Designing a nanobody against an Anaerococcus DUF2922 protein

How does a binder cover a surface that is partly greasy and partly polar? Burying hydrocarbon is generally favorable, but a polar group stripped of water needs a new partner. The target here, a DUF2922 domain-containing protein from Anaerococcus, poses this problem with a site of helix, strand and loop, where leucine, valine, isoleucine and methionine lie among glutamine, serine and lysine.

Target sequence: MNTKILKLSFKDSKGKGKMVSINHPKADLNDQIVKSQMQAMVDSKVLQTKDEKVTGLNKAYMENISRDDFNLG

The binder is a nanobody (VHH) of 120 residues, starting from this sequence: QVQLQESGGGLVQPGGSLRLSCAASGFTSGGPFMSWVRQAPGEGREWVSSINVLLGGEFYAKSVKGRFTIARDNVKNTLYLLMDSLKSDDTAVYYCAKGGGMKLPDFDSWGQGTQVTVSS

Folding the sequences together gives this model.
């Protein structure tokens, strides 16, 4: 069983991080699309840590999880 | 300029189901979130569900998670909200919206709304 989760990390003005997880990301994403959408999310000013609104991008990555189940009958 | 038109509202019994549609026409480079927002009588607007049309991913308010499903048909450029297990608390005008995030201040385009009434 393979699961992909797109992880988007942002920072506020104090350096505190905010992580957004996207389940079922679209196929064929590229750096340019991911960066532009992260910037649009920052520009919307709705994302915040406990302290401040996010102001910048930190990192983004695809988390790929594979699971091989044992058969317990 | 994007134009949004909702349909599919109506009167339904508790426990029933409805499918709302939002037809989008025009195209903008505006924000990637398409969302459903509702406003119950005498209440403020409440975010219900969103999809990011560029990244993917589906998001739901806690009050509807497990009961509502958001979906998009790229060919028809139509957003759907499949509502199951409806409750009287779900009675509201449901709006389709587009914007850069999932909160009310983020929405730059709104539809006219469609009435959903859940009545015992």
């Amino acid at each position: 069983m393979n699961t992909k989760i797109l992880k988007l990390s942002f920072k506020d003005s104090k350096g505190k991080g905010k992580m957004v997880s996207i389940n079922h990301p679209k196929a064929d994403l590229n750096d340019q699309i991911v960066k532009s959408q992260m910037q649009a999310m920052v520009d919307s000013k709705v994302l915040q840590t406990k302290d401040e609104k996010v102001t910048g991008l930190n990192k983004a990555y695809m988390e790929n999880i594979s699971r091989d189940d044992f058969n317990l009958g | 300029q994007v134009q949004l038109q909702e349909s599919g509202g109506g009167l339904v019994q508790p426990g029933g189901s409805l499918r709302l549609s939002c037809a989008a026409s025009g195209f903008t480079s505006g924000g990637p979130f398409m969302s459903w927002v509702r406003q119950a009588p005498g209440e403020g607007r409440e975010w219900v569900s969103s999809i990011n049309v560029l990244l993917g991913g589906e998001f739901y308010a806690k009050s509807v998670k497990g009961r509502f499903t958001i979906a998009r048909d790229n060919v028809k450029n139509t957003l759907y909200l499949l509502m199951d297990s409806l409750k009287s608390d779900d009675t509201a005008v449901y709006y389709c919206a587009k914007g850069g995030g999932m909160k009310l201040p983020d929405f730059d385009s709104w539809g006219q709304g469609t009435q959903v009434t859940v009545s015992s």

All structures and binding outcomes described here are computed, and none has been measured. Residues are numbered sequentially along each chain, not by an antibody scheme, and CDR1, CDR2 and CDR3 are the nanobody's variable loops. Each mutant is built on the best design so far, called the reference, and compared with it. Replacements are always in the binder, and target residues are marked as such.

1. Is the mutant carrying L54Y, L55W and D106Q predicted to bind more tightly than the starting design? No, less tightly. In the reference's CDR2, L54 rests against target Q37. L55 nestles among target L6, I22, L29, V34 and Q37, while its backbone hydrogen-bonds to that of target K26. D106, in CDR3, only grazes target S44. The mutant cannot be placed reliably, so its contacts are unknown. Two large rings may crowd the space the leucines fill, but no single replacement can be blamed, and none is kept.

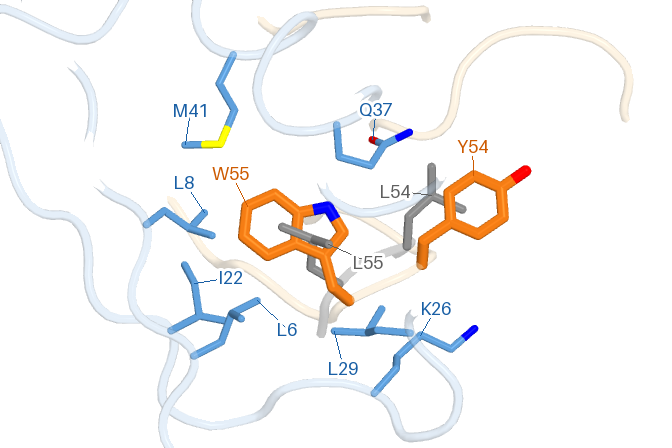
Binder replacements L55W and L54Y near target L6, I22, L29 and Q37, with old side chains in gray, new ones in orange and target residues in blue. The close-ups each come from a single predicted structure, whose polar contacts are dashed; the text counts only contacts that most of the models share.

2. Will the target be bound less tightly after L55W alone? Yes, less tightly, according to the prediction. Again no trustworthy arrangement emerges, but this time the loss belongs to one position. Tryptophan is hydrophobic too, so the likely trouble is shape: its broad, rigid ring may not fit the hollow that accepts leucine. L55 stays.

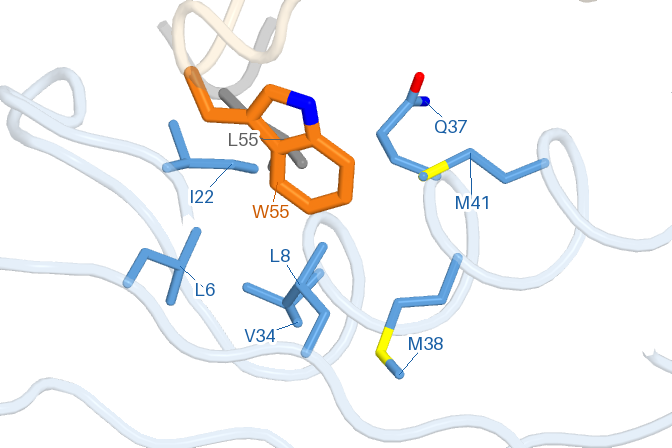
L55W with target L6, L8, I22, V34, Q37, M38 and M41.

3. What is the expected outcome of G56Y, F59Y and M102D together? Binding is likely impaired relative to the reference. All three original residues make only glancing contact: G56 with target I22, H24, P25 and K26, F59 with target I22, and M102 with target V46. How the mutant sits is uncertain. A charged aspartate beside a nonpolar valine could be costly, but its effect cannot be separated from those of the tyrosines. The set is dropped.

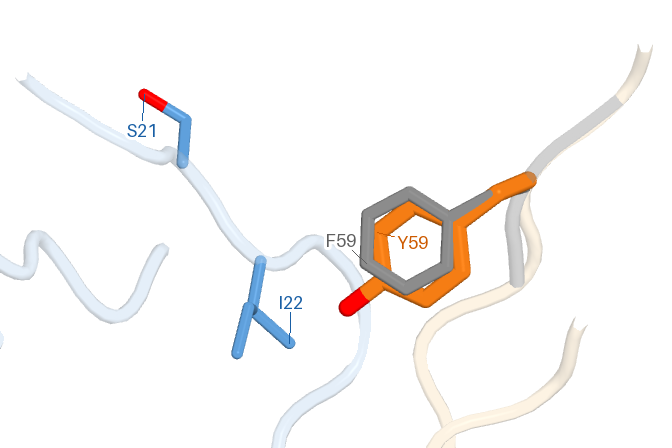
F59Y beside target S21 and I22, with the mutant laid onto the reference's pose.

4. If the L55T mutant were made, would it lose grip on the target? Yes, its grip is expected to loosen. Threonine is shorter and more polar than leucine, and it branches closer to the backbone. There is no dependable model of its contacts, but it plausibly fails to fill the nonpolar space among target L6, I22, L29 and V34. Leucine, preferred over both a larger and a smaller residue, remains.

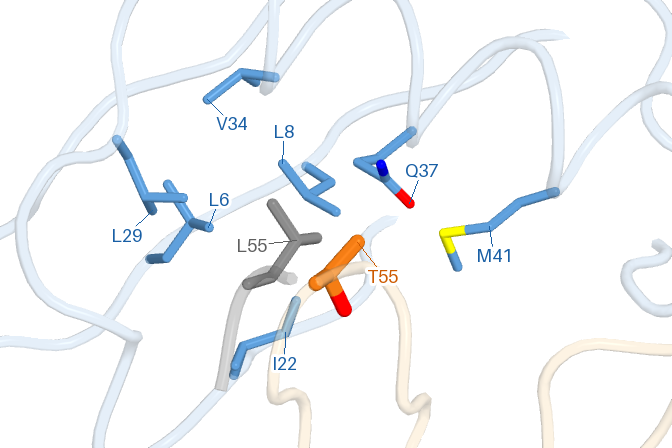
L55T with target L6, L8, I22, L29, V34, Q37 and M41.

5. For binding, is G56S an upgrade or a downgrade? A predicted downgrade. This CDR2 glycine skims target I22 and the target loop from H24 to K26, and the serine mutant has no well-defined placement. Such light contacts do not explain the loss. The reference is unchanged.

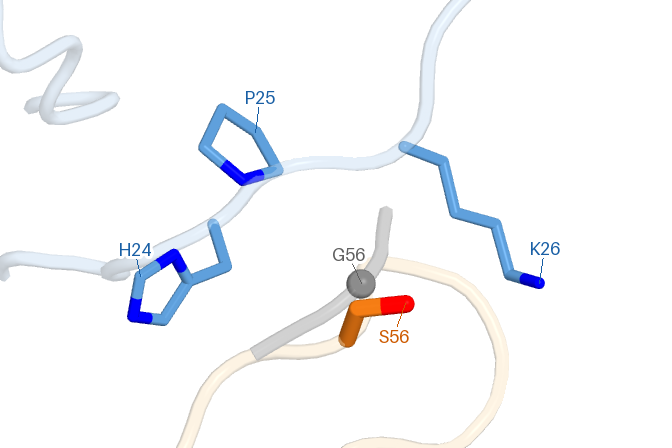
G56S beside target H24, P25 and K26.

6. Does P32F hurt or help binding? Neither, as the computed result is about the same. In CDR1, P32 lies against target Q37. Whether phenylalanine does likewise is unclear, because the mutant's position on the target is unresolved. The larger ring brings no evident benefit and is not adopted.

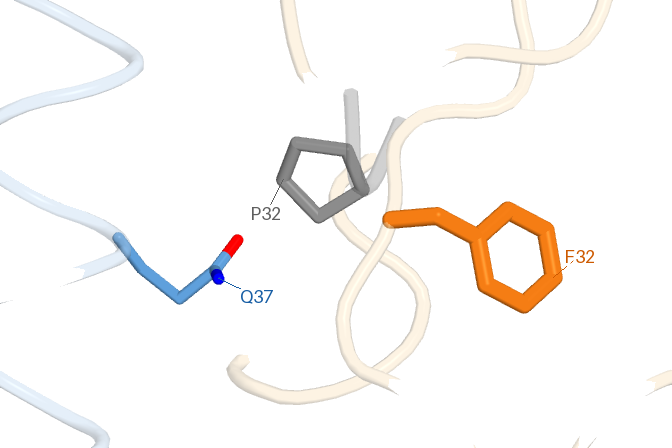
P32F beside target Q37.

7. Does the G57L mutant bind more tightly than the reference? No, it is modelled as binding less tightly. G57, in CDR2, lightly brushes target I22, N23 and H24. Leucine may need more room than this spot offers, although without a reliable complex that remains an inference. The starting design is still the reference.

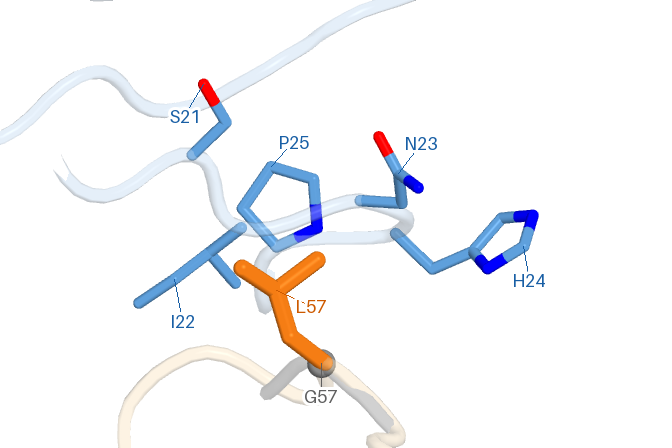
G57L near target S21 through P25, with the mutant laid onto the reference's pose.

8. Will the target be bound less tightly after K103G? No, far more tightly, by prediction. In CDR3, K103 leans on target V46, whereas glycine only skims target S44 and V46. The gains appear elsewhere. Binder M102 forms a backbone hydrogen bond to target S44 and meets target L47, and binder F33 reaches target A40. Meanwhile, P32 loses its packing against target Q37, as does L55 against target L29. Removing a long, charged side chain and freeing the backbone probably lets CDR3 settle onto this largely nonpolar patch. This mutant becomes the reference.

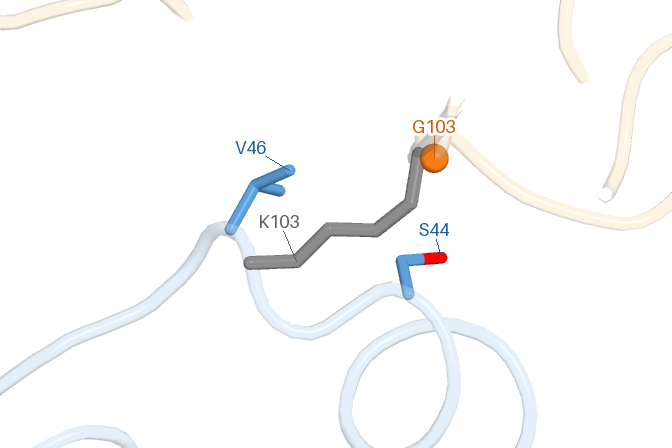
K103G near target S44 and V46, with the old binder laid onto the new pose.

9. What should we expect from L54I, G100P and M102F? Binding is likely impaired relative to the new reference. I54 keeps leucine's contact with target Q37, and P100, like glycine, hardly meets target A40. M102, however, lies against target M41, V46 and L47 and bonds to target S44, while F102 retains only target V46. Binder F33, W47 and D106 also lose contacts with target A40, V46 and S44, respectively. L55 regains target L29, but binder R72 approaches target K26, a like charge. Flexible methionine may follow this surface better than a ring, though proline could also distort the loop. None of the three is kept.

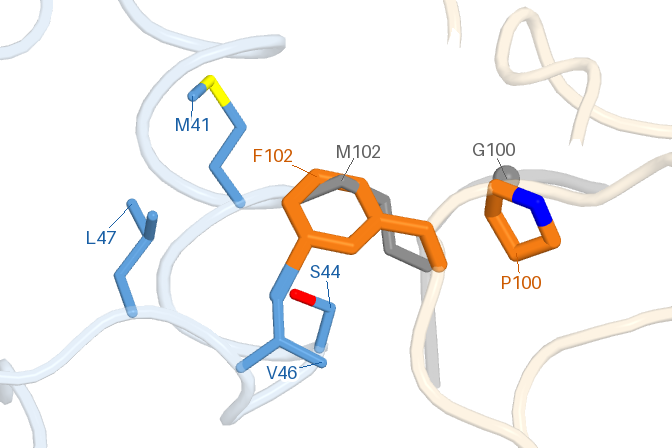
M102F and G100P with target M41, S44, V46 and L47.

10. Would a mutant with L54Y, M102P and G103H lose grip? Yes, its predicted grip loosens greatly, and it is set aside. No credible complex shows what becomes of the contact between L54 and target Q37, or of those made by CDR3. Proline lacks methionine's reach and restricts the backbone, while histidine restores bulk where removing it helps. Either could contribute, as could the tyrosine.

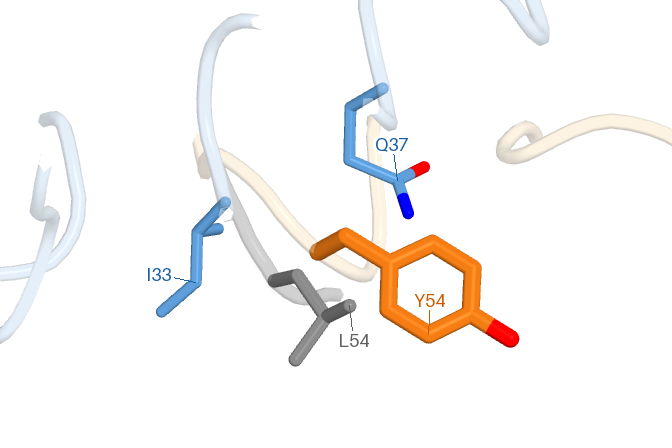
L54Y beside target I33 and Q37.

11. Is F59L an upgrade or a downgrade? Neither; it is computed to be a sideways move. In the current reference, F59 of CDR2 sits against target V20 and M41, and leucine reaches both as well. Binder M102 adds packing against target S44, without a clear overall gain. Position 59 apparently does not require an aromatic ring, but the reference keeps F59.

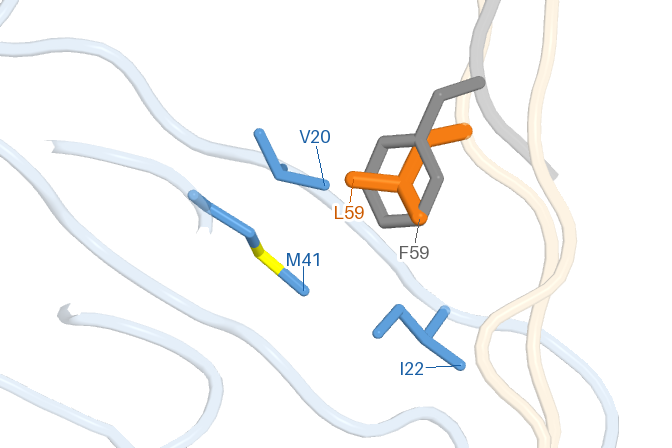
F59L with target V20, I22 and M41.

12. Do G56I, G101K and G103M together hurt or help? They hurt predicted binding badly. Each glycine lies at the edge of contact: G56 by target I22 and K26, G101 by target S44, and G103 by target S44 and V46. The mutant's arrangement is too uncertain to interpret. A long side chain at 103 may undo the benefit of K103G, though the other replacements could share the blame. All three are discarded.

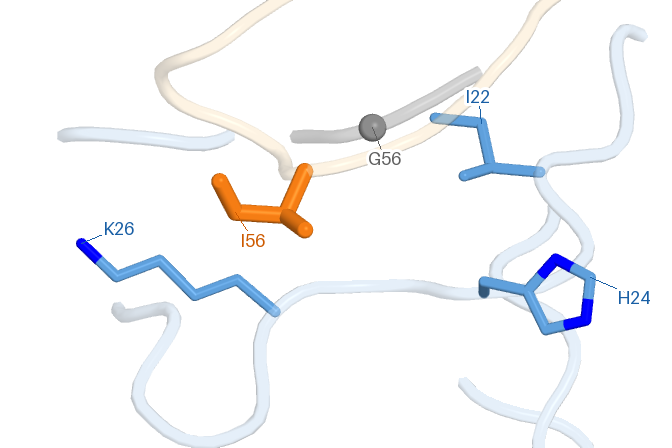
G56I beside target I22, H24 and K26.

13. Does the N52Y mutant bind more tightly than the reference? No, it is expected to bind far less tightly. N52, in CDR2, hydrogen-bonds to target Q37, a good pairing because amides can both donate and accept such bonds. The mutant finds no convincing position. Tyrosine can hydrogen-bond too, but its hydroxyl sits at the far end of a bulky ring, so it probably misses the partner and crowds its surroundings. N52 stays.

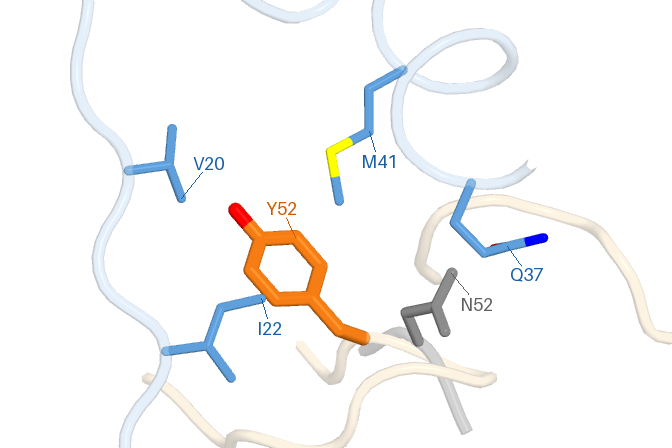
N52Y with target V20, I22, Q37 and M41.

14. Will the target be held less tightly after G57A? No, more tightly in the model. Glycine scarcely reaches target I22, while alanine rests against it. Binder L55 gives up target I22 and its backbone bond to target K26 but gains target L29, and M102 adds packing against target S44. Given the loss with G57L on an earlier reference, there seems to be room here for a methyl group and perhaps little more. This mutant is the new reference.

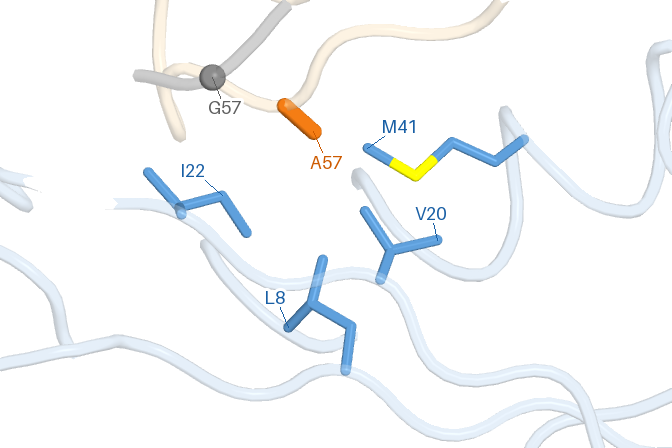
G57A with target L8, V20, I22 and M41.

15. What is the expected outcome of P32D, V53I and G56L? Binding is likely improved relative to the reference, so all three carry forward. P32 only grazes target Q37, whereas D32 presses against it and forms a hydrogen bond. Position 53 goes from faint contact with target K26 to a backbone hydrogen bond with it. G56 merely brushes target I22, while L56 lies against target K26, whose long hydrocarbon stem can suit a leucine. Binder L54 also gains target I33, and L55 gains target L8. Credit cannot be divided, but position 56 evidently can carry a side chain in this setting.

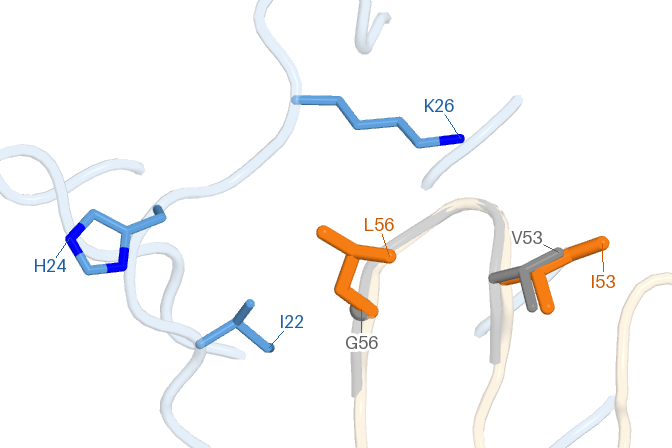
G56L and V53I near target I22, H24 and K26.

16. If I53V, L54I and F59L were made together, would the binder lose grip? No, its grip is predicted to tighten. Restoring valine at 53 preserves the backbone bond to target K26. I54 keeps target Q37 but loses target I33, and L59 covers target V20, M41 and L47 just as phenylalanine does. Elsewhere, binder W47 gains packing against target L47, and N52 against target Q37. Slightly smaller side chains may let their neighbors settle closer. F59L alone is neutral on an earlier reference, however, so the gain can be assigned only to the set, which is kept.

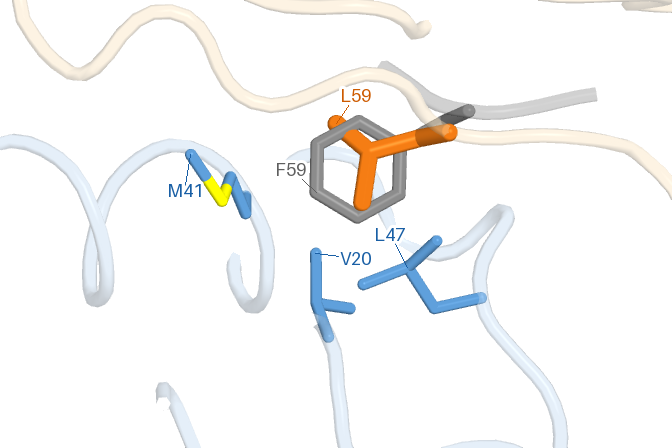
F59L with target V20, M41 and L47.

This last mutant is the best of the series, with far better predicted binding than the start and a confidently modelled interface. It carries P32D, L54I, G56L, G57A, F59L and K103G.

Final sequence: QVQLQESGGGLVQPGGSLRLSCAASGFTSGGDFMSWVRQAPGEGREWVSSINVILLAELYAKSVKGRFTIARDNVKNTLYLLMDSLKSDDTAVYYCAKGGGMGLPDFDSWGQGTQVTVSS

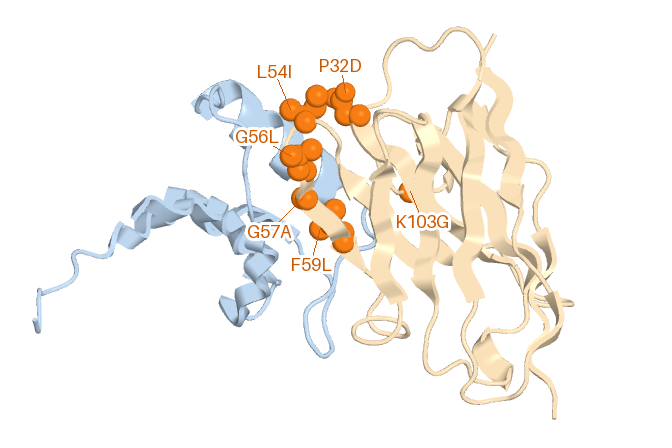
The whole final complex, with the target in pale blue, the binder in pale orange and side chains that differ from the start as orange spheres.

So what does this target want from a binder? The predictions favor a mostly aliphatic CDR2 with carefully matched sizes. Leucine at 55 fills the space among target L8, L29, V34 and Q37, alanine at 57 meets target I22, and leucine or phenylalanine at 59 covers target V20, M41 and L47. In CDR3, they favor glycine at 103 beside a flexible methionine at 102, which spans target M41, S44, V46 and L47. Binder F33 and framework W47 extend this nonpolar cover.

The modelled polar contacts center on target Q37, which takes hydrogen bonds from the short polar residues N52 and D32 of the binder. Backbone hydrogen bonds link V53 to target K26 and M102 to target S44, and framework K62 bonds to the backbone of target K50. Framework K65 sits near target K18, a possible repulsion that no mutant tests. D32, I54 and L56 are supported only as parts of combinations.

The predictions argue against tyrosine at 52, tryptophan or threonine at 55, leucine at 57 and lysine at 103, and against serine at 56 in the starting design. Every set that replaces M102 also fares worse, though none isolates it. Overall, they favor nonpolar side chains sized to the space available, with short hydrogen-bonding partners around the target's glutamine.